# Minibinder variants against a gammaproteobacterial N-acetyltransferase domain

A loop phenylalanine is the most distinctive residue of this site, with side chains from a loop and two helices of the starting binder gathered around its ring. It belongs to the target, an N-acetyltransferase domain-containing protein from Gammaproteobacteria. All structures and binding effects described here come from computation, and none has been measured.

Target sequence: MNETTNQNTQKANYTLSPYEGVMSSEMIALFTQTFSDSEGEVEGKTIGSLVGDLLSTTPERELKGFVAKQDNRLIAGVLFTPLRFENGEVGYLLSPMATLTECQGKGVGQALINFGLEHLKQQGIELVFTYGDPNFYSRVGFQPVTEAQFKAPHTLSFPHGWLAQSLVGELTPIQGTSSCVQGLDSPAYW

Starting binder, 93 residues: MRRRRRRNRVALLPFFFADGRYTVLSFMRYLIRKLRRLIRSEDHGENKEKYRRWLDNFKDFLADERRRRGDRDADEISELERELDEAEKELDR

A model of the two together, with the target as the first chain:
Amino acid sequence: MNETTNQNTQKANYTLSPYEGVMSSEMIALFTQTFSDSEGEVEGKTIGSLVGDLLSTTPERELKGFVAKQDNRLIAGVLFTPLRFENGEVGYLLSPMATLTECQGKGVGQALINFGLEHLKQQGIELVFTYGDPNFYSRVGFQPVTEAQFKAPHTLSFPHGWLAQSLVGELTPIQGTSSCVQGLDSPAYW
Amino acid sequence: MRRRRRRNRVALLPFFFADGRYTVLSFMRYLIRKLRRLIRSEDHGENKEKYRRWLDNFKDFLADERRRRGDRDADEISELERELDEAEKELDR
């Protein structure tokens, strides 16, 4: 638990904190259950396995995870991992993200992402990406970008979902290709 | 490709997100409408093949969703498929 939990406890009675390795089973279970609820058990197990691989194969110093807890249970989780450009610049990619089904629609996911973004900023991270729905992610500061401005690690199946933000100023395009961590490095994901 | 889509659609990163009303189909609606705006507002001679690849990708995606969901959300999927058909007609003009 960290010192910022009072504001969230008063409103929604949950706490926000960095992910720690001891939480790995709970994190996998959160993603498995949440996606099982929305997509079915087979697909829930698939995303749970992907999360497990991501947590186990990403070096601890590179993995930036954040969680929301309520009544000693994880109710939301988000992971950020490096996106490394050929010129040596390093941004962070937000993926995946889940809020437990019965806790959705209450601002928990937005609060968790903003908590994570502030922690990344304090650690000196300047550039963050995500690949998803701009209608949600614009609420937490992301804006559409093009593959010409920031080349993704693989060709994007849905290029209008490519989003970014600067934590310190303006977005400045980066030349060259990028690479992601091993757990996300399949062309089929992109 | 069709086997992986039928068994493992969740593997596409834009859909590694679960929070509230922001659903797979609502994101597809955004993407389709964005594509239609591009087709209508641009000289698309140079972009015609790119937009056709996107249309085909979106059609394939929705077909897989229809098979996976059965009757669930069928009306919404049908509406999106009609929007793609209109977009294709607009592109072919």

That phenylalanine is the target's Phe158, with His160 close by. The binder's loop at residues 11 to 22 runs from the target's Tyr189, past the strand carrying Met97, to Phe136. Each variant is built on the running best and compared with it.

Variant 1. V24P, K34Q and L38D, all in the binder's first helix, bring a predicted gain and become the running best. Leu38 only grazes the target's His160, whereas Asp38 hydrogen-bonds to it. Gln34 packs against that histidine as the lysine did, and position 24 stays at the fringe of the target's Glu39. The binder's Tyr30 also reaches His160, while its Met28 leaves Phe158. A carboxylate is a plausible partner for histidine, but no single edit can be credited.

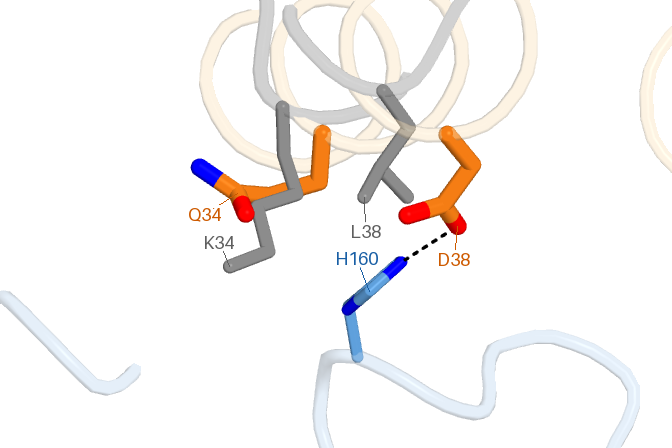
K34Q and L38D beside the target's His160, with old side chains in gray, new ones in orange and target residues in blue. These views use one predicted model apiece and draw its polar contacts as dashes; the text counts only contacts that most of the models share.

Variant 2. With D75E, predicted binding is unchanged, and the edit is not kept. The position lies in the binder's third helix, where neither acid makes lasting contact with the target, so an extra methylene probably matters little.

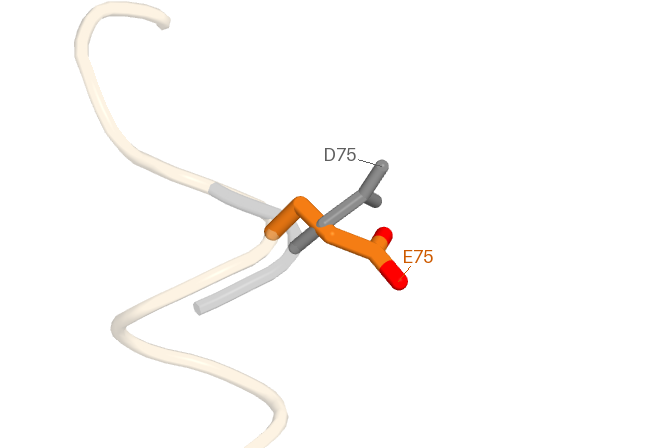
D75E, with no target residue near enough to be drawn.

Variant 3. R7Y, F15L and D38I score far below the running best and are discarded. In the binder's loop, Phe15 packs against the target's Phe158, but Leu15 merely brushes Ser95. Ile38 cannot form the aspartate's hydrogen bond to His160, and Tyr7 loses the arginine's faint contacts. The pose moves, and the binder's Leu13 leaves the target's Tyr131. Losing either the aromatic pairing or the hydrogen bond could account for this.

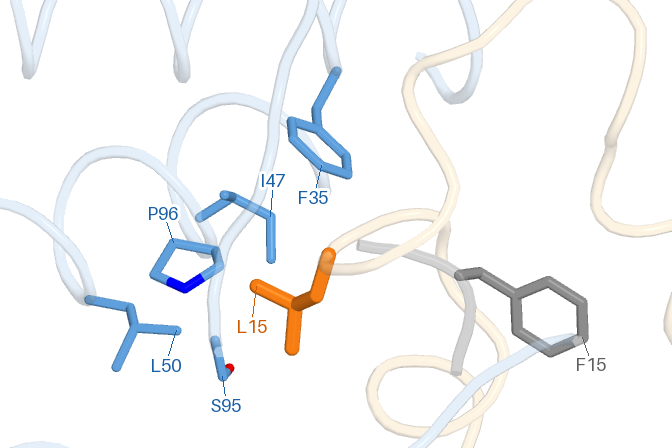
F15L, with the old binder laid onto the new pose, near the target's Ile47, Leu50, Ser95 and Pro96.

Variant 4. L12I scores level with the running best, which stays in place. Leu12 in the binder's loop lies against the target's Phe158 and Tyr189. Ile12 keeps Tyr189, adds a backbone hydrogen bond to it and turns toward Ile47 and Leu50, while the binder's Ala11 takes up Phe158. The loop appears to exchange one hydrophobic arrangement for an equivalent one.

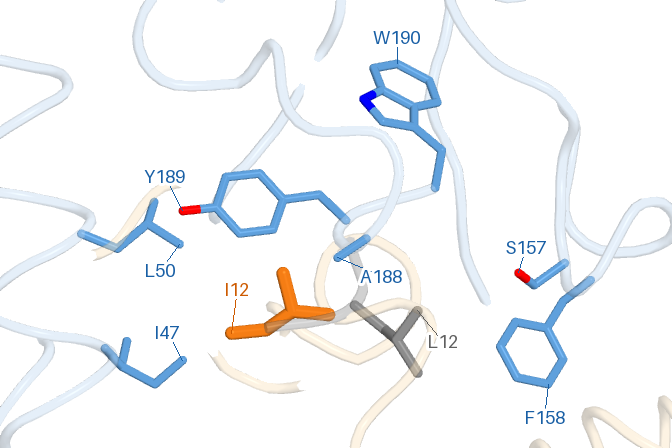
L12I among the target's Ile47, Leu50, Phe158 and Tyr189.

Variant 5. A18P, Q34N and F61L cause a large predicted loss and are dropped. The binder's Ala18 packs against the target's Phe35 and Ala98 and forms backbone hydrogen bonds with Met97 and Thr99. Pro18 has none of these interactions, and the pose changes. Asn34 still meets His160, and Leu61 gives up only a marginal contact with Phe158. Proline lacks a backbone NH, making it the likeliest cause, though it is not tested alone.

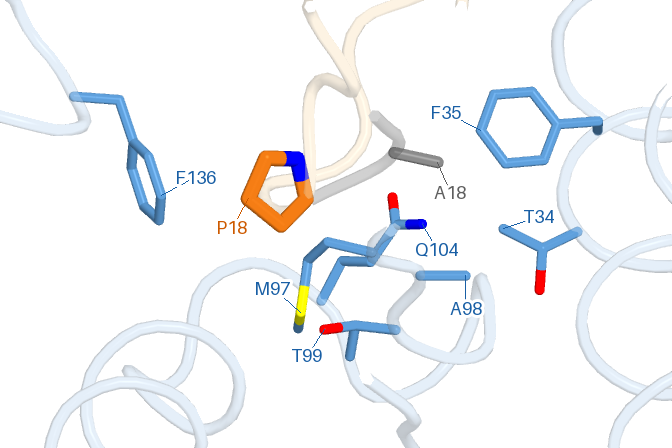
A18P beside the target's Phe35, Met97, Ala98 and Thr99.

Variant 6. Predicted affinity rises with F58V, which joins the running best. Both side chains pack against the target's Phe158 from the binder's second helix. With valine, the binder's Ala11 also reaches Phe158, while Leu12 leaves it and makes backbone hydrogen bonds with the target's Ala188 and Tyr189. The smaller side chain may let the loop settle better around a crowded ring.

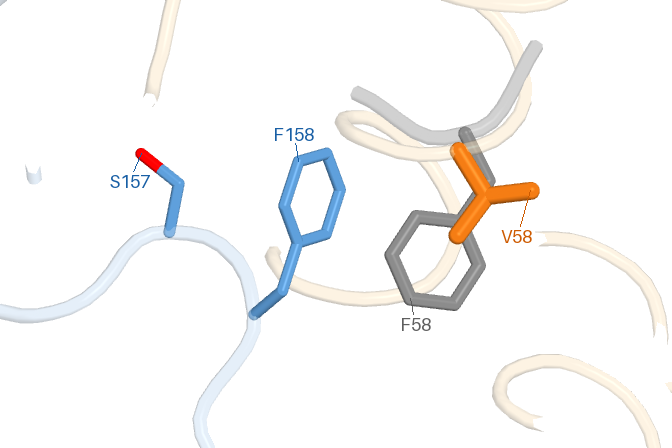
F58V beside the target's Ser157 and Phe158.

Variant 7. For the loop edits R9E, L13V and Y22W, predicted binding is sharply reduced, and none is kept. Glu9 forfeits the arginine's salt bridge with the target's Glu43. Leu13 sits among the target's Tyr131, Leu184, Tyr189 and Trp190; the shorter Val13 retains only Tyr189 of these, loses its backbone hydrogen bond and moves toward Ile47 and Leu50. Trp22 preserves the tyrosine's packing but not its hydrogen bond to the target's Arg139. Any of these changes could contribute.

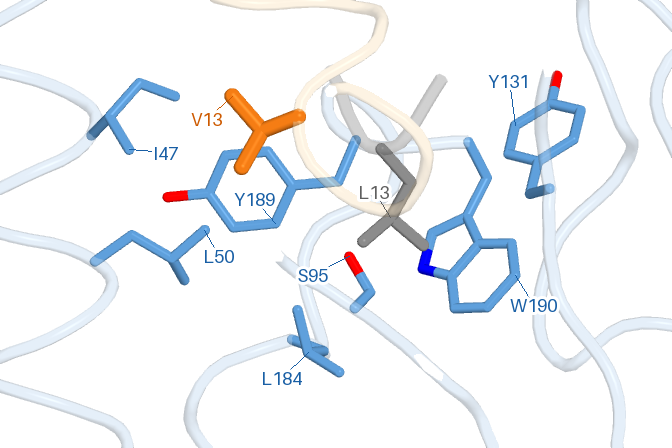
L13V with the target's Ile47, Leu50, Tyr131, Leu184, Tyr189 and Trp190.

Variant 8. The combination of F17Y, F27M and Q34F underperforms in silico and is set aside. Tyr17 in the binder's loop gains a hydrogen bond to the target's Thr99 but loses the phenylalanine's contact with Tyr137. In the first helix, Met27 still covers the target's Gly132 and Asp133 but misses Phe158 and Gly161, while Phe34 stays on His160. The pose shifts, and the new hydrogen bond seems not to offset the lost packing.

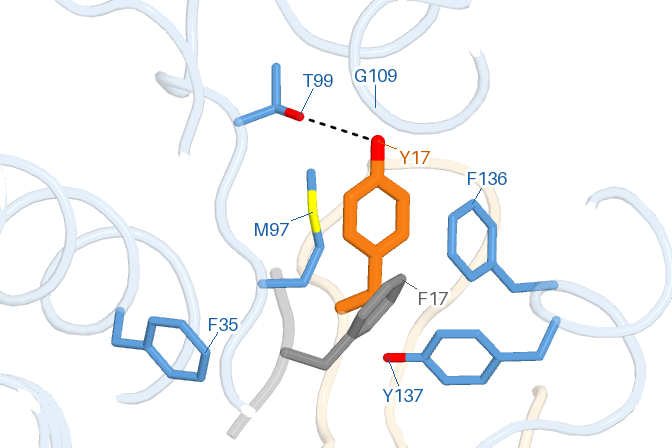
F17Y near the target's Met97, Thr99, Phe136 and Tyr137.

Variant 9. L12A, F16L and W54I leave predicted affinity about where it was, so the running best stands. Ala12 still touches the target's Tyr189, without the leucine's Leu50 contact or backbone hydrogen bonds. Leu16 gives up Val51 and Tyr189 but holds Ile47, Leu50, Pro96 and the backbone bond to Met97. In the second helix, Ile54 keeps the target's Pro159 and releases His160. These binder positions appear to tolerate smaller hydrophobic residues.

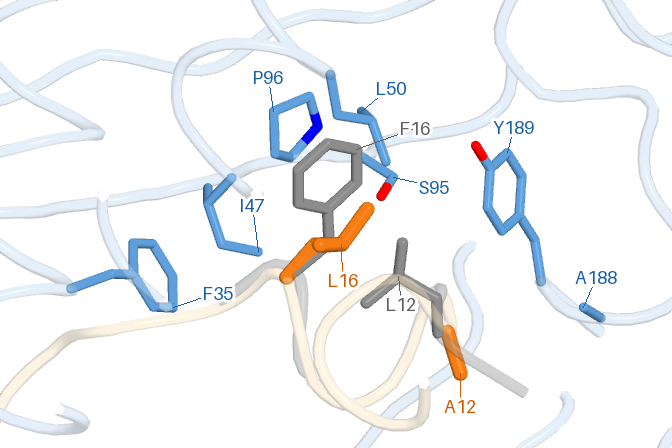
F16L and L12A near the target's Ile47, Leu50, Pro96 and Tyr189.

Variant 10. Q34N alone gives neither a predicted gain nor a loss and is not adopted. Both amides rest against the target's His160, although the binder's Trp54 now loses that contact. This suggests that the loss in variant 5 comes from its other edits.

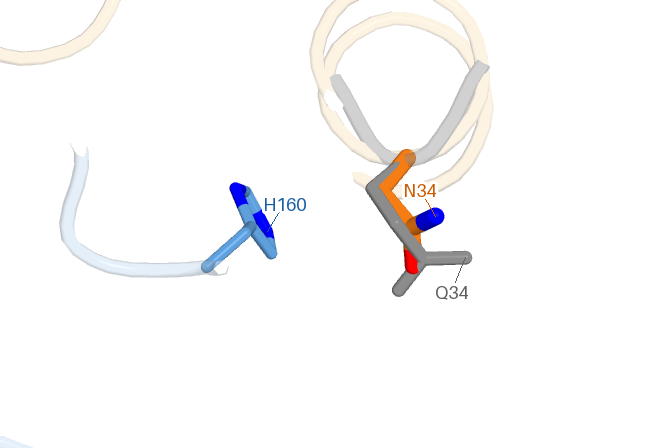
Q34N beside the target's His160.

Variant 11. Predicted affinity falls steeply with P24H, F27H and N57R, and they go no further. His24 packs against the target's Glu39, which the proline hardly reaches. His27, like Met27 earlier, loses Phe158 and Gly161. In the second helix, Arg57 lies against the target's Ser157 but lacks the asparagine's hydrogen bond to that backbone and its contact with Phe158. The pose moves too. Weaker enclosure of Phe158 is a reasonable explanation, though the edits cannot be separated.

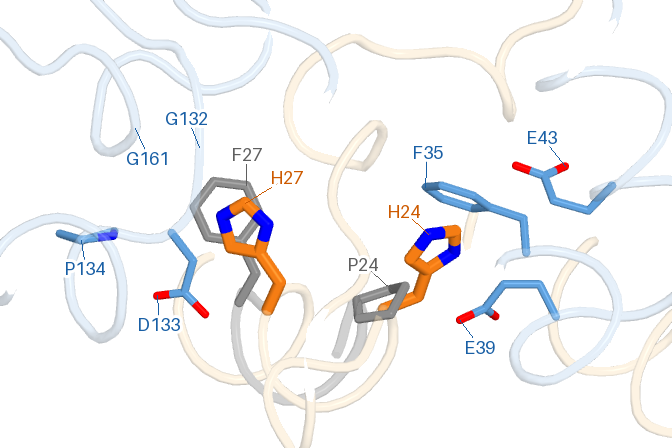
F27H and P24H with the target's Glu39, Gly132, Asp133 and Gly161.

Variant 12. V10Q performs on a par with the running best in silico and is not retained. The loop's Val10 skims the target's Ser157, Phe158 and Ala188, whereas Gln10 lies against Glu39 and Glu43. The binder's Leu12 trades its backbone hydrogen bonds for packing on Phe158 and Trp190, so those bonds alone probably do not decide the outcome.

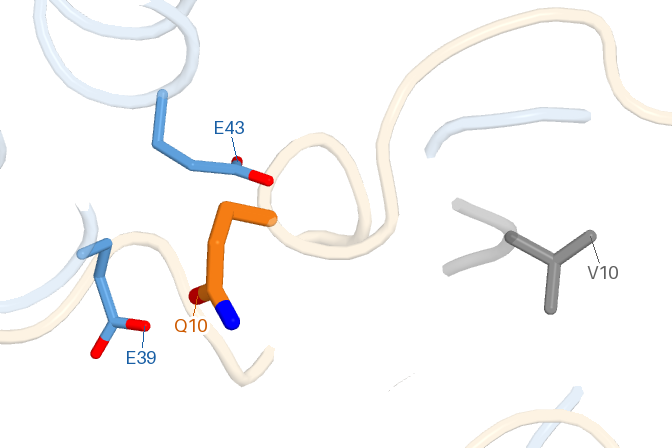
V10Q, with the old binder laid onto the new pose, beside the target's Glu39 and Glu43.

Variant 13. L35Y scores below the running best, so leucine stays. Both residues pack against the target's His160 from the first helix. Farther away, the binder's Ala11 leaves Phe158 and its Leu13 leaves Leu184, but other variants lose those contacts at no predicted cost. The larger ring may fit less well, although the contacts do not explain the result.

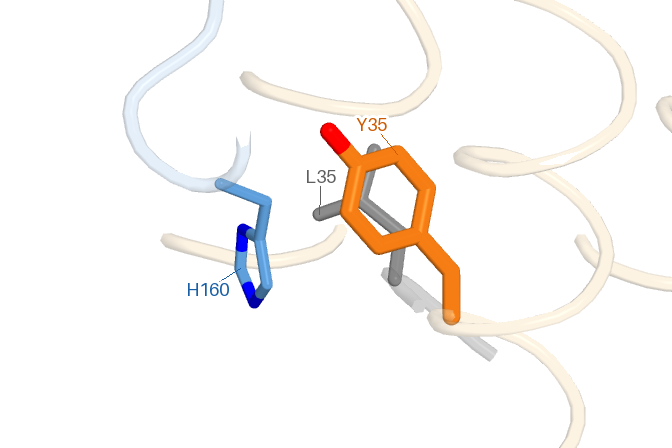
L35Y beside the target's His160.

Variant 14. F16L by itself makes no appreciable difference to predicted binding, and Phe16 is retained. As in variant 9, the leucine loses the target's Val51 and Tyr189 while keeping Ile47, Leu50, Pro96 and the backbone bond to Met97. This largely aliphatic patch seems not to require an aromatic partner.

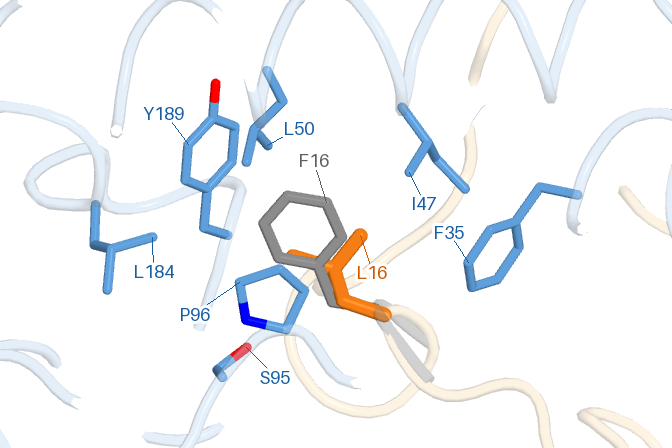
F16L among the target's Ile47, Leu50, Pro96 and Tyr189.

Variant 15. A predicted loss follows R9Y, L12W and L13W, which are left behind. Tyr9 lacks the salt bridge to the target's Glu43. Trp12 packs against Phe158 instead of Leu50 and Tyr189, and Trp13 leaves the leucine's pocket for a glancing contact with Ser95. Both positions lose their backbone hydrogen bonds. The indole rings may be too bulky for this stretch of loop.

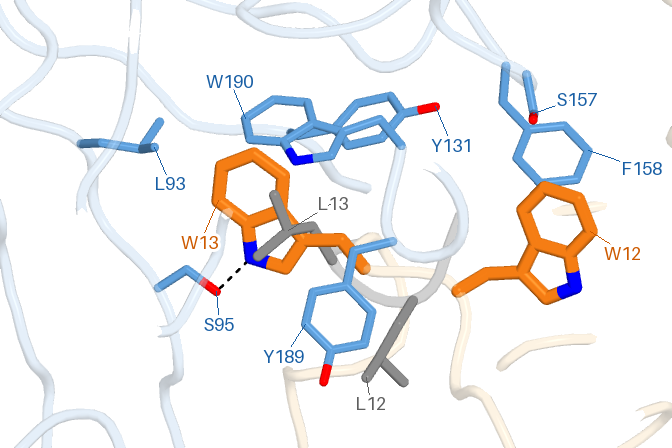
L13W and L12W near the target's Ser95, Tyr131, Phe158, Tyr189 and Trp190.

Variant 16. With L13Y, Y22Q and V58T, predicted binding is reduced, and the running best is unchanged. The pose shifts, and Tyr13 lies outside the leucine's pocket, against the target's Glu39, Glu43 and Ile47. Gln22 contacts Asp133 in place of Asn135, Phe136 and Arg139, while the more polar Thr58 scarcely reaches Phe158. Every replacement of the binder's Leu13 accompanies a predicted loss, though always alongside other edits.

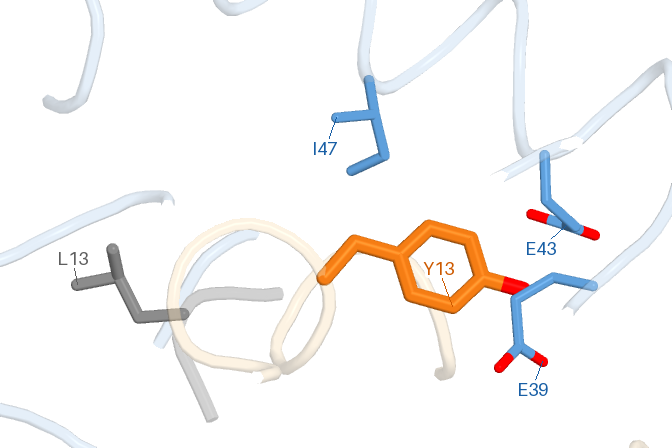
L13Y, with the old binder laid onto the new pose, near the target's Glu39, Glu43 and Ile47.

The best design overall is variant 6, carrying V24P, K34Q, L38D and F58V. It scores far above the starting binder, and its interface is predicted with confidence.

Final binder: MRRRRRRNRVALLPFFFADGRYTPLSFMRYLIRQLRRDIRSEDHGENKEKYRRWLDNVKDFLADERRRRGDRDADEISELERELDEAEKELDR

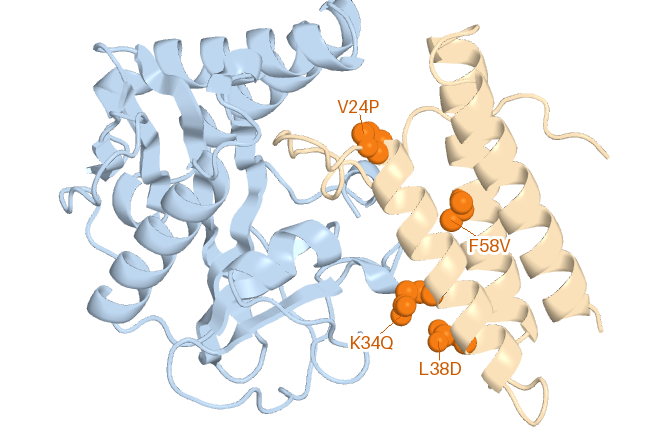
The final complex, with the target in pale blue, the binder in pale orange and side chains that differ from the start as orange spheres.

The predictions favor a binder loop that pairs its backbone with the target's Met97, Thr99 and Tyr189. Along that loop, they favor leucine at 13 for the pocket of Tyr131, Leu184, Tyr189 and Trp190, phenylalanine at 17 against Met97, Phe136 and Tyr137, and alanine at 18. The binder's Arg9 and Tyr22 supply polar links to the target's Glu43 and Arg139. Binder position 16 accepts leucine or phenylalanine, and 12 accepts small or medium aliphatic residues.

Around the target's Phe158, the predictions favor the binder's Phe15, Phe27 and Asn57, with valine rather than phenylalanine at 58. Beside the target's His160, they favor leucine at binder position 35, either amide at 34 and an aspartate able to hydrogen-bond at 38. Only the preferences for Val58 and Leu35 are isolated by single edits; the others are inferred from combinations. The changes to avoid, on these predictions, are tyrosine at 35 and, less certainly, proline at 18, smaller or bulkier residues at 13, and edits that strip aromatic packing from Phe158.